Student: Which surface of the target does this binder cover? The target is a 3'-5' exonuclease from a Chthonomonadales bacterium, and the binder is a 64-residue minibinder.
Target sequence: MSTALARIKEIVPQGDFVILDTETTGIDYRAEIVQIGMVDANGTVLLDSFVRPTIAIPPDATAIHGITDSMVADAPRLSDLADTIRGLLKGRPAIVYNAEYDMRLLSQSSRALGLAVDWQAAASRWICAMLAYAEHRGVPGRRYGEFRWHRLGDAARFEGIQVANAHAAVGDCLMTLALVRKMAGV
Starting binder sequence: MNKEILKNKKYTEEQREEVKEDYKEAMEMVSGLPAEKVVEKIKTDEDIKEKAKAVLEWEDSNRQ

This is the structural model for those sequences.
């Protein structure tokens, strides 16, 4: 059984993976995606789209990422993007900073639209870069047996990675890409 | 964070601070940005309970 860090060190040098990031309405089980970004192992942008949620974007989410209801009013629904996203994931590992969160948000957003997609099966693997980096840094966390989790922006700064627009989903994808390349020694 | 916190209708200052810090950390993790301003919007016991539930849901999904 390999750790997230071990998976990163195995997969990243192979160069056949995608990075995914979302912005959302929140962290709870009613939250929905409002932006999705995907890049490949070379940093080529595969997807960069707002997503129109079925619920209003709470002010505290907007305060963080700057995305408002008016910005997404004419955006595609997740159901309009689902086939594109599945096609981009097919046959490749997906690397995500906090992968369990984004996978849950894909499922929750799908359920809100009556869309039945098995997102777990859409990629060959789902690998969490947040957990990999926590292990890489090795600082004990608040819970027994865990390592401290680090914000993506803090991780990038600590590693000397140039910080793009951090609240754009594609920008976060590029930060994640640079970070996993450092962890894998490429 | 301990699930027992959701049983309360009123919260001590220590409990409020725990929830605020955990909520801030979770929102920072998912956004990649500092979230101090959202903590300032948490005022009532009902706000605390709502945010505690959100944190527990986020933490639970990360354990799977």
């Amino acid at each position: 059984m390999s750790t997230a860090l071990a998976r990163i060190k195995e997969i990243v040098p192979q160069g056949d993976f995608v990075i995914l990031d979302t912005e959302t309405t929140g962290i709870d089980y009613r939250a929905e995606i409002v932006q999705i970004g995907m890049v490949d192992a070379n940093g080529t942008v595969l997807l960069d789209s707002f997503v129109r949620p079925t619920i209003a974007i709470p002010p505290d989410a907007t305060a963080i990422h700057g995305i408002t209801d008016s910005m997404v009013a004419d955006a595609p629904r997740l159901s309009d993007l689902a086939d594109t996203i599945r096609g981009l994931l097919k046959g490749r590992p997906a690397i995500v900073y906090n992968a369990e969160y984004d996978m849950r948000l894909l499922s929750q957003s799908s359920r809100a639209l009556g869309l039945a997609v098995d997102w777990q099966a859409a990629a060959s693997r789902w690998i969490c870069a947040m957990l990999a980096y926590a292990e890489h840094r090795g600082v004990p966390g608040r819970r027994y047996g865990e390592f401290r989790w680090h914000r993506l922006g803090d991780a990038a700064r600590f590693e000397g990675i140039q910080v793009a627009n951090a609240h754009a989903a594609v920008g976060d994808c590029l930060m994640t890409l640079a970070l996993v390349r450092k962890m894998a020694g490429v | 964070m301990n699930k027992e916190i959701l049983k309360n209708k009123k919260y001590t200052e220590e409990q409020r601070e725990e929830v605020k810090e955990d909520y801030k950390e979770a929102m920072e993790m998912v956004s990649g940005l500092p979230a101090e301003k959202v903590v300032e919007k948490i005022k009532t016991d009902e706000d605390i309970k709502e945010k505690a539930k959100a944190v527990l849901e986020w933490e639970d999904s990360n354990r799977q």

Tutor: It covers a patch built from several separate stretches of the target. One is the loop Ile27 to Arg30. Another is the helical stretch Pro59 to Ile64, with Asp60 as its acidic spot. Beside them lie Asn98, Glu100, Tyr101 and Arg104, and further along Arg142, Trp149, His150 and Arg151. So it is a mixed surface: greasy at Ile27, Ile64, Tyr101 and Trp149, positively charged at the arginines. Bear in mind that both the structures and the verdicts we discuss are a prediction model's opinion of the interface; nothing here was measured in a lab.

Student: The first candidate carries two mutations, L33Q and D60V. In the starting design, the binder's Leu33 sits in a loop against the target's Ile64 and His167, and the binder's Asp60, on helix 4, hydrogen-bonds to Tyr29. Should I expect the pair to leave binding intact, or change it?

Tutor: Change it, for the better, according to the prediction, so both mutations go into the template. Gln33 still lies against Ile64 and now hydrogen-bonds to its backbone, while Val60 only grazes Tyr29. A likely reason is that a polar glutamine can satisfy exposed backbone where leucine cannot. The two changes come together, though, so neither can claim the gain.

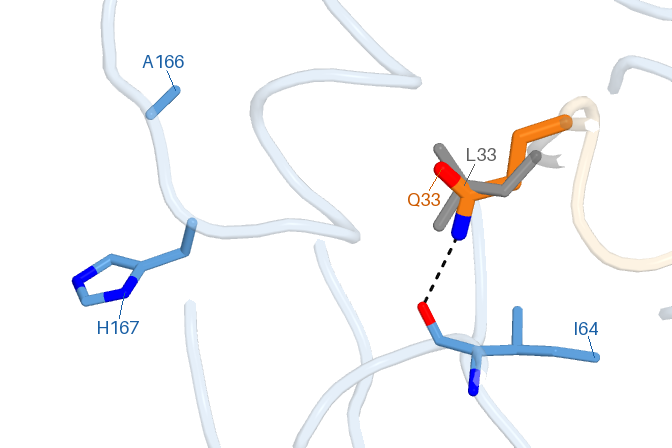
Close-up of L33Q, with the old side chain in gray, the new one in orange and the target's Ile64, Ala166 and His167 in blue. In every panel, a dashed line is a polar contact in that particular model; the text counts only contacts that most of the models share.

Student: Next is E28L on helix 2. Glu28 in the template contacts the target's Arg151 and forms a salt bridge with it. Is the variant predicted to bind more strongly?

Tutor: No, it is predicted to bind much more weakly, and the template keeps Glu28. Leu28 still touches Arg151, but without a charge it can't form the salt bridge. The binder's Glu25 picks up a salt bridge to Arg151 instead, which evidently isn't enough in the model's view. Losing a negative charge opposite an arginine is the probable cause.

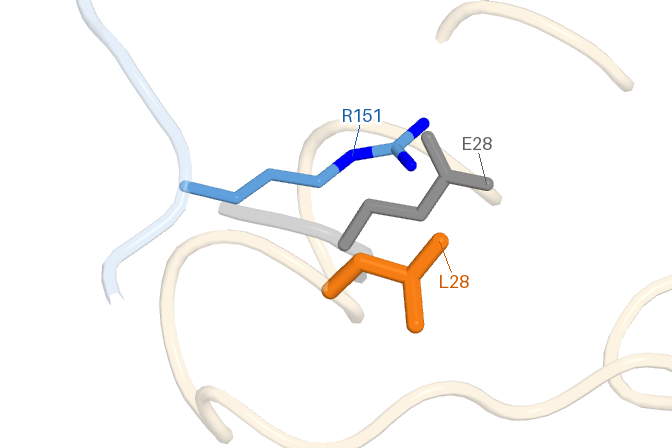
Close-up of E28L beside the target's Arg151.

Student: Now a double mutation, G32I with E57L. Gly32 is in a loop, where its backbone hydrogen-bonds to the backbone of Gly153. Glu57, on helix 4, hydrogen-bonds through its side chain to the backbone of Tyr29 and also lies against Asp28. How does the pair alter the interaction?

Tutor: The interaction is predicted to be greatly diminished, so neither mutation is kept. The model no longer settles on a trustworthy placement for the binder, so there are no new contacts to read. Leucine can't replace glutamate's hydrogen bond, which may contribute, but this candidate can't separate that from the change at Gly32.

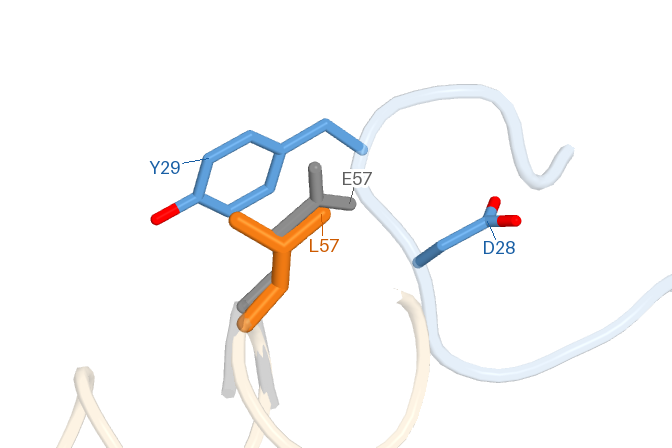
Close-up of E57L, laid onto the earlier design's pose, near the target's Asp28 and Tyr29.

Student: What about Q64S, at the very end of the binder? Gln64 rests against the target's Glu100. Should I expect binding to stay intact, or change?

Tutor: It stays about the same in the prediction, and the template is left as it was. Ser64 makes no lasting contact with the target, and Met27 of the binder loses its contact with Ile27. The likely reading is that the Gln64 contact, at the chain's end, contributes little.

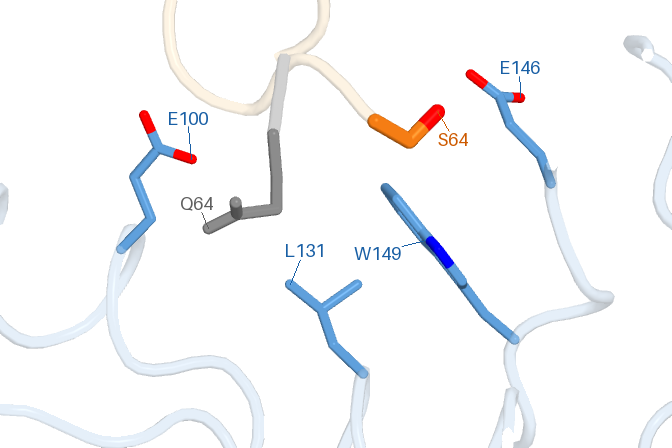
Close-up of Q64S, with the target's Glu100, Leu131, Glu146 and Trp149.

Student: Then K41F, on helix 3. Lys41 has no lasting contact with the target. Is this variant predicted to bind more strongly?

Tutor: Yes, it is predicted to bind more strongly, and Phe41 joins the template. The new ring reaches Pro59, Asp60 and Ala63 of the target. The binder's Ala26 loses its contact with Ile27 and Gln33 its hydrogen bond to Ile64, yet the balance is still favorable. Presumably a large aromatic side chain covers surface that the lysine left open.

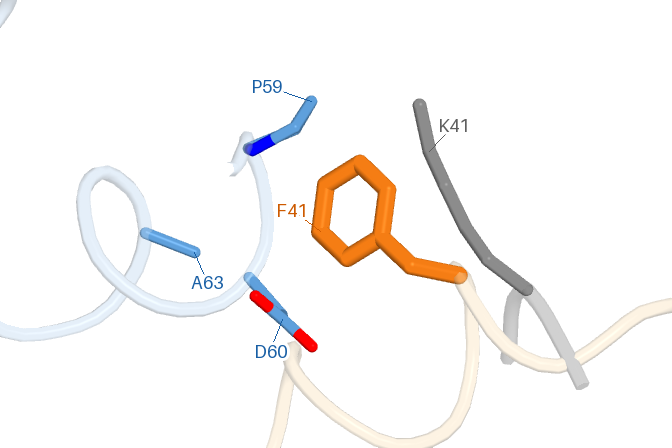
Close-up of K41F, with the target's Pro59, Asp60 and Ala63.

Student: Let me vary that spot: F41I together with V38N. Phe41 touches Pro59, Asp60 and Ala63, and Val38, also on helix 3, touches Asp60 and Ile64. What does the pair do to the interaction?

Tutor: It is predicted to weaken it severely, so the template stands. Ile41 keeps Pro59 and Asp60 but loses Ala63, and Asn38 holds no lasting contact. Some new contacts form elsewhere, including Met27 with Gly26 and Ala61. Less greasy coverage of this helical stretch would fit the result, though the two mutations can't be told apart.

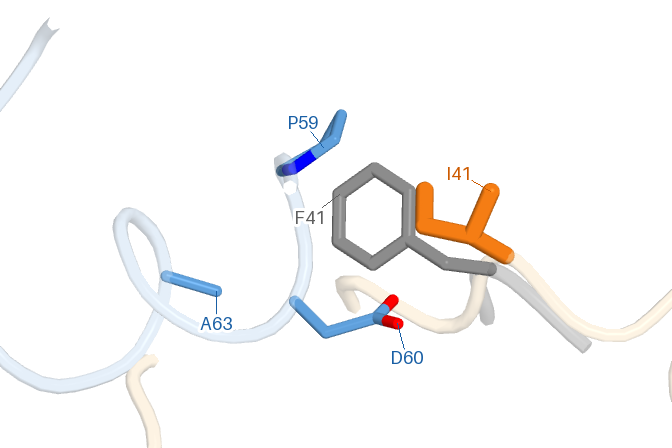
Close-up of F41I, made alongside V38N, with the target's Pro59, Asp60 and Ala63.

Student: And F41I with a different partner, N62I? Asn62, on helix 4, only brushes Asn98, Glu100, Tyr101 and Trp149. Should I expect binding to hold, or change?

Tutor: Change, for the worse, and by a wide margin in the prediction; neither mutation is carried forward. Ile41 again misses Ala63, while Ile62 gains a proper contact with Trp149. That gain doesn't rescue the candidate. The smaller side chain at 41 may be part of the trouble, but the pairing leaves this open.

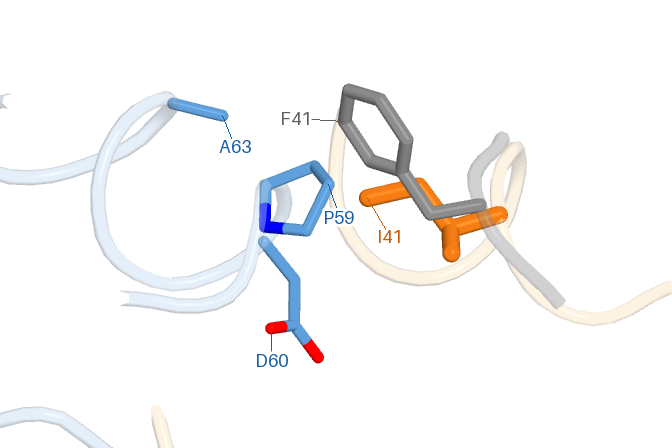
Close-up of F41I, made alongside N62I, with the target's Pro59, Asp60 and Ala63.

Student: Next, E57N with R63M. Glu57 hydrogen-bonds to the backbone of Tyr29 and lies against that residue; Arg63, near the binder's end, lies against Trp149. Is the variant predicted to bind more strongly?

Tutor: No, it is predicted to bind more weakly, so Glu57 and Arg63 stay. Asn57 still touches Tyr29, but its hydrogen bond goes to the backbone of Ile27 instead. Met63 merely skims Arg143. Asparagine is polar but shorter and uncharged, so it may be an imperfect stand-in for glutamate; the change at 63 could matter too.

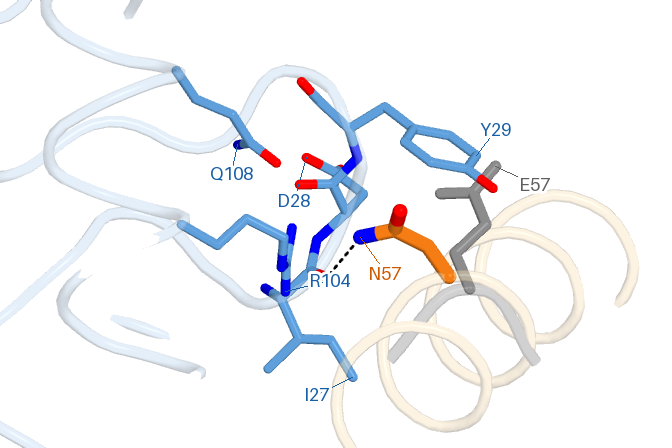
Close-up of E57N, with the target's Ile27, Asp28, Tyr29, Arg104 and Gln108.

Student: How about F41T with W58V? Phe41 has the contacts we've discussed, and Trp58, on helix 4, lies across Ile27, Tyr101 and Trp149. How do these alter the interaction?

Tutor: The interaction is predicted to be diminished, and the template doesn't change. Thr41 keeps only Asp60, and Val58 keeps only Ile27. Ser61 of the binder also loses its hydrogen bond to Arg104. Two aromatic side chains give way to small ones, so lost contact area is a reasonable explanation, with the blame shared between them.

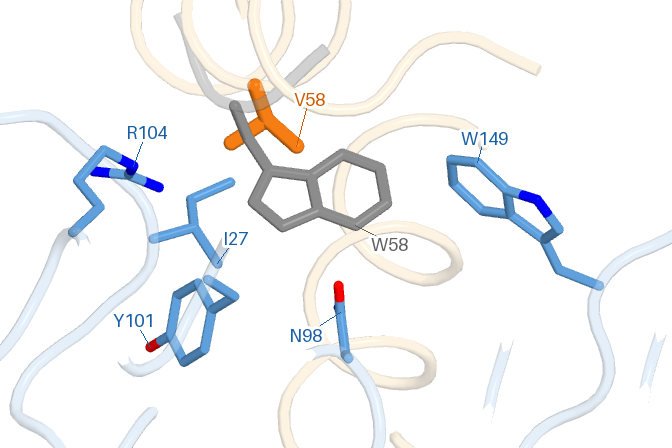
Close-up of W58V, with the target's Ile27, Asn98, Tyr101, Arg104 and Trp149.

Student: Can we look at position 57 alone? The mutation is E57K, replacing the glutamate that bonds to the backbone of Tyr29. Should I expect binding to stay intact, or change?

Tutor: Change, for the worse, and the predicted drop is large. The template keeps Glu57. The model finds no reliable placement for this candidate, so Lys57 has no contacts to report. Because this is a single mutation, the loss belongs to position 57. Reversing the charge there is the likely problem.

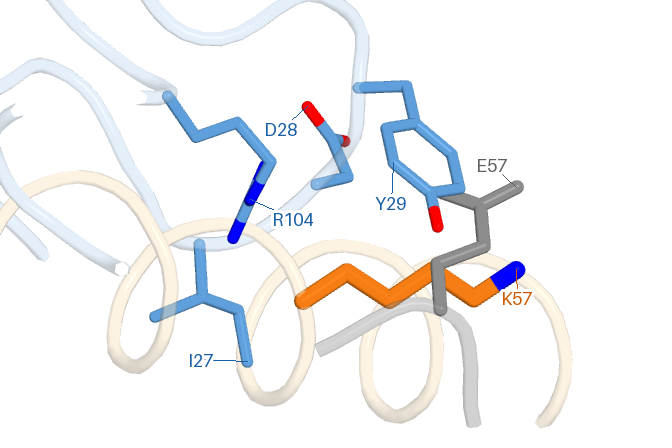
Close-up of E57K, laid onto the earlier design's pose, with the target's Ile27, Asp28, Tyr29 and Arg104.

Student: Now A35L. Ala35 sits in a loop, against the target's Ile64. Is a larger greasy residue there predicted to bind more strongly?

Tutor: No, it is predicted to bind far more weakly, and Ala35 stays. The binding pose is no longer dependable, so no contacts can be listed for Leu35. Leucine is just as compatible with Ile64 in polarity, so size is the likelier issue: the bulkier side chain may not fit.

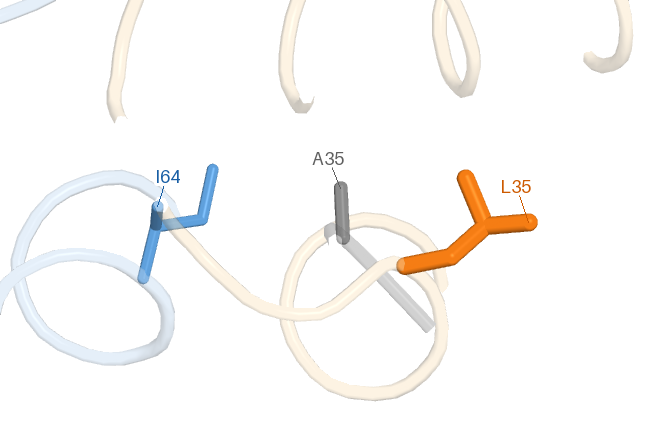
Close-up of A35L, laid onto the earlier design's pose, with the target's Ile64.

Student: S31R, then. Ser31, at the end of helix 2, lies only lightly against Glu23, Ile64 and Asp172. What happens to the interaction?

Tutor: It is predicted to be greatly diminished, so Ser31 remains. The model can't place this candidate with confidence, even though two acidic target residues are close by. My inference is that arginine is too big for a spot occupied by a small serine.

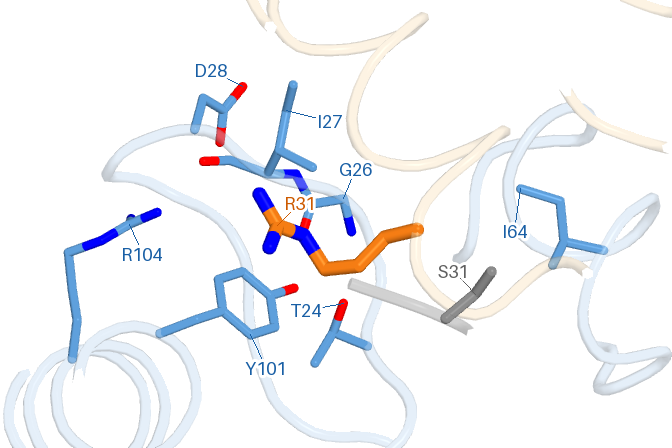
Close-up of S31R, laid onto the earlier design's pose, with target residues including Ile27, Ile64, Tyr101 and Arg104.

Student: Consider A54I, on helix 4. Ala54 lies against Ile27 and Asp28. Should I expect this one to leave binding intact, or change it?

Tutor: Leave it roughly intact, by the prediction, and the template keeps Ala54. Ile54 touches the same two residues. Gln33 regains its hydrogen bond to the backbone of Ile64, but Met29 loses His150 and Ser61 loses its hydrogen bond to Arg104. The added bulk seems tolerated here without bringing a net benefit.

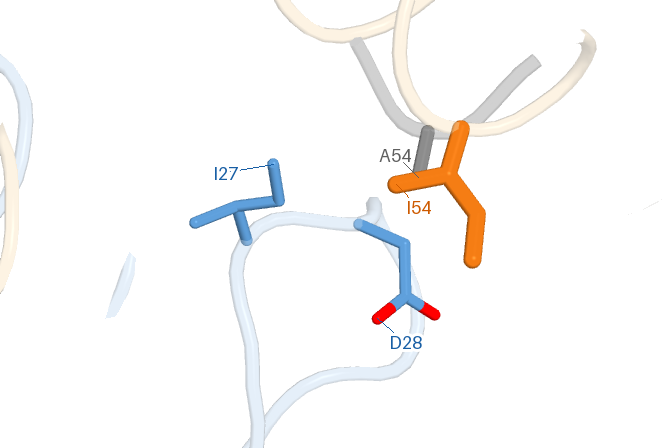
Close-up of A54I, with the target's Ile27 and Asp28.

Student: Back to Ser31, with its light contacts to Glu23, Ile64 and Asp172. Is S31P predicted to bind more strongly?

Tutor: No, much more weakly, again as a prediction, and serine stays. No credible pose emerges, so there are no proline contacts to discuss. Proline restricts the backbone and fits poorly within helices, which may be what hurts at this helix end.

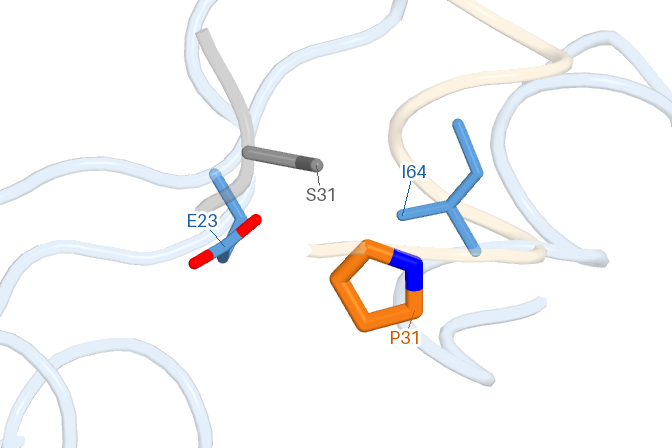
Close-up of S31P, laid onto the earlier design's pose, with the target's Glu23 and Ile64.

Student: And S31R combined with F41K, which puts lysine back in place of the phenylalanine that touches Pro59, Asp60 and Ala63? How does that pair alter the interaction?

Tutor: It is predicted to weaken it badly, and neither mutation is kept. This time the contacts can be read: Arg31 lies against Ile64 and hydrogen-bonds to its backbone, but Lys41 just grazes Pro59. The binder also shifts on the target, and Ala35 loses Ile64. The arginine's new contacts probably don't make up for the displaced binder and the lost aromatic contact.

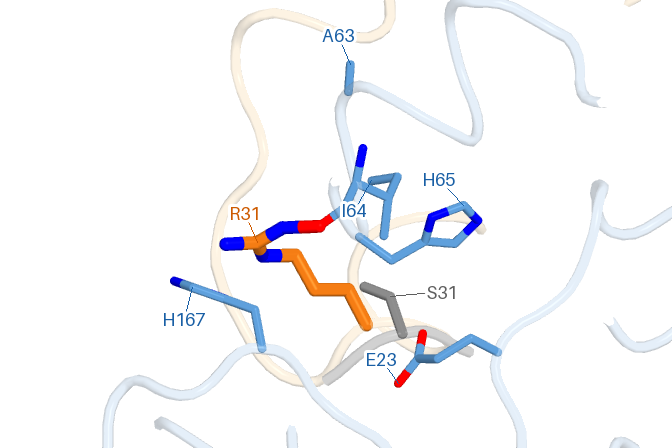
Close-up of S31R, made alongside F41K, with the target's Glu23, Ala63, Ile64, His65 and His167.

Student: Next, E57F with S61V. Glu57 bonds to the backbone of Tyr29, and Ser61, one helical turn on, hydrogen-bonds to Arg104. Should I expect binding to stay intact, or change?

Tutor: Change, much for the worse in the prediction, so the template is untouched. There is no placement worth trusting, and hence no new contacts. Both replacements are greasy and neither side chain can form the old hydrogen bond, a plausible cause, though the shares of the two can't be divided.

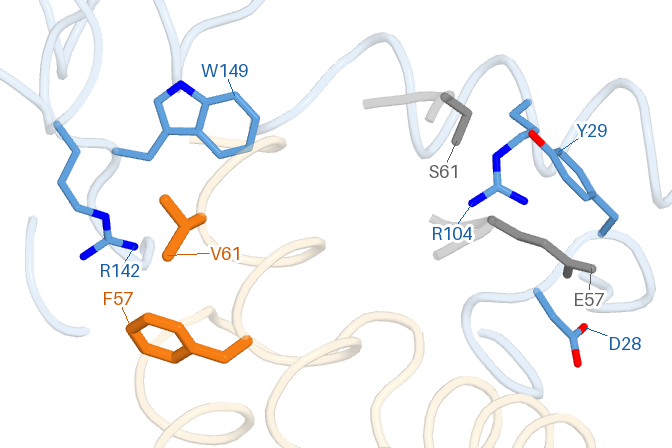
Close-up of E57F and S61V, laid onto the earlier design's pose, with the target's Asp28, Tyr29, Arg104, Arg142 and Trp149.

Student: What about V30Y with E57L? Val30, on helix 2, touches Ile27 and Tyr101, and Glu57 is as before. Is the variant predicted to bind more strongly?

Tutor: No, it is predicted to bind far more weakly, and both original residues stay. Once more the model can't commit to a pose. Losing the glutamate's hydrogen bond probably contributes, but Tyr30 is much larger than valine and could be at fault as well.

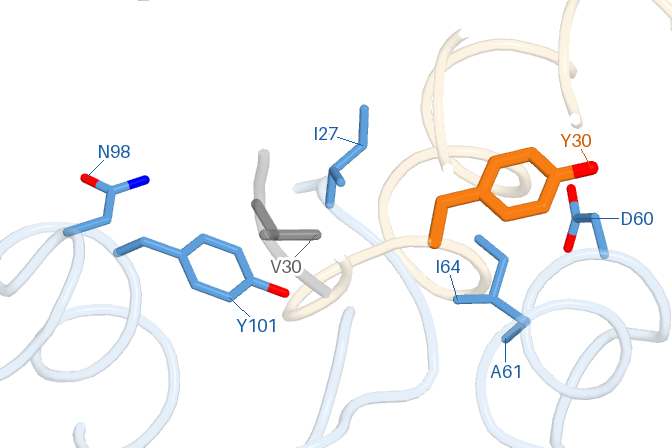
Close-up of V30Y, laid onto the earlier design's pose, with the target's Ile27, Asp60, Ala61, Ile64, Asn98 and Tyr101.

Student: Then N8P, in a loop where Asn8 has no lasting contact with the target. What does it do to the interaction?

Tutor: The interaction is predicted to be enhanced, and Pro8 enters the template. Pro8 doesn't touch the target either. Elsewhere, Ala26 regains Ile27, Gln33 regains its hydrogen bond to Ile64 and Lys37 reaches Ala63, while Met27 loses Ile64. The contacts don't show how a change this remote brings that about.

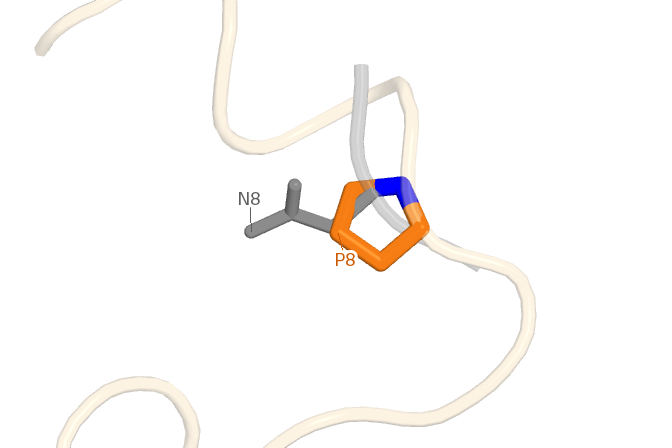
Close-up of N8P, with no target residue near enough to be drawn.

Student: So which design finishes on top?

Tutor: This last template, carrying L33Q, D60V, K41F and N8P. It is predicted to be far better than the starting design, with a confident interface.
Final binder sequence: MNKEILKPKKYTEEQREEVKEDYKEAMEMVSGQPAEKVVEFIKTDEDIKEKAKAVLEWEVSNRQ

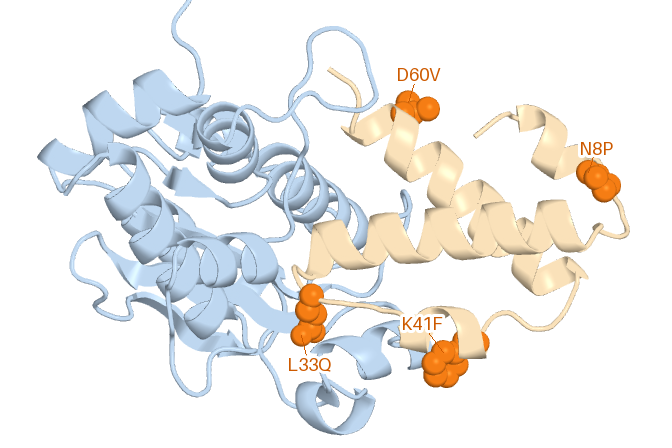
The whole final complex, with the target in pale blue, the binder in pale orange and the side chains that differ from the start as orange spheres.

Student: What does this target want from a binder, then?

Tutor: The predictions favor an acidic side chain in two places. Glu57 serves the Ile27 to Arg30 loop, and lysine alone there is heavily penalized; leucine, phenylalanine and asparagine also do worse, though always with a partner mutation. Glu28 answers Arg151, and leucine is a poor substitute.

Against Pro59, Asp60 and Ala63, they favor a large aromatic at 41. Phenylalanine beats lysine on its own, while isoleucine and threonine appear only in losing pairs. Trp58 and Val38 look useful as greasy contacts, but each was changed only alongside position 41. Near Ile64, Gln33 offers a hydrogen bond to the backbone, though its benefit was never separated from that of D60V.

Keep positions 31 and 35 small: arginine or proline at 31, and leucine at 35, are each predicted to cost a great deal. Positions 54 and 64 are more forgiving of the single changes tried. Lys51 with Asp60, and Glu25 with Arg142, form salt bridges in the final model, but neither residue was tested. What to avoid, then, is bulk where the fit is close, and greasy or positive side chains where a glutamate meets the Tyr29 loop or Arg151.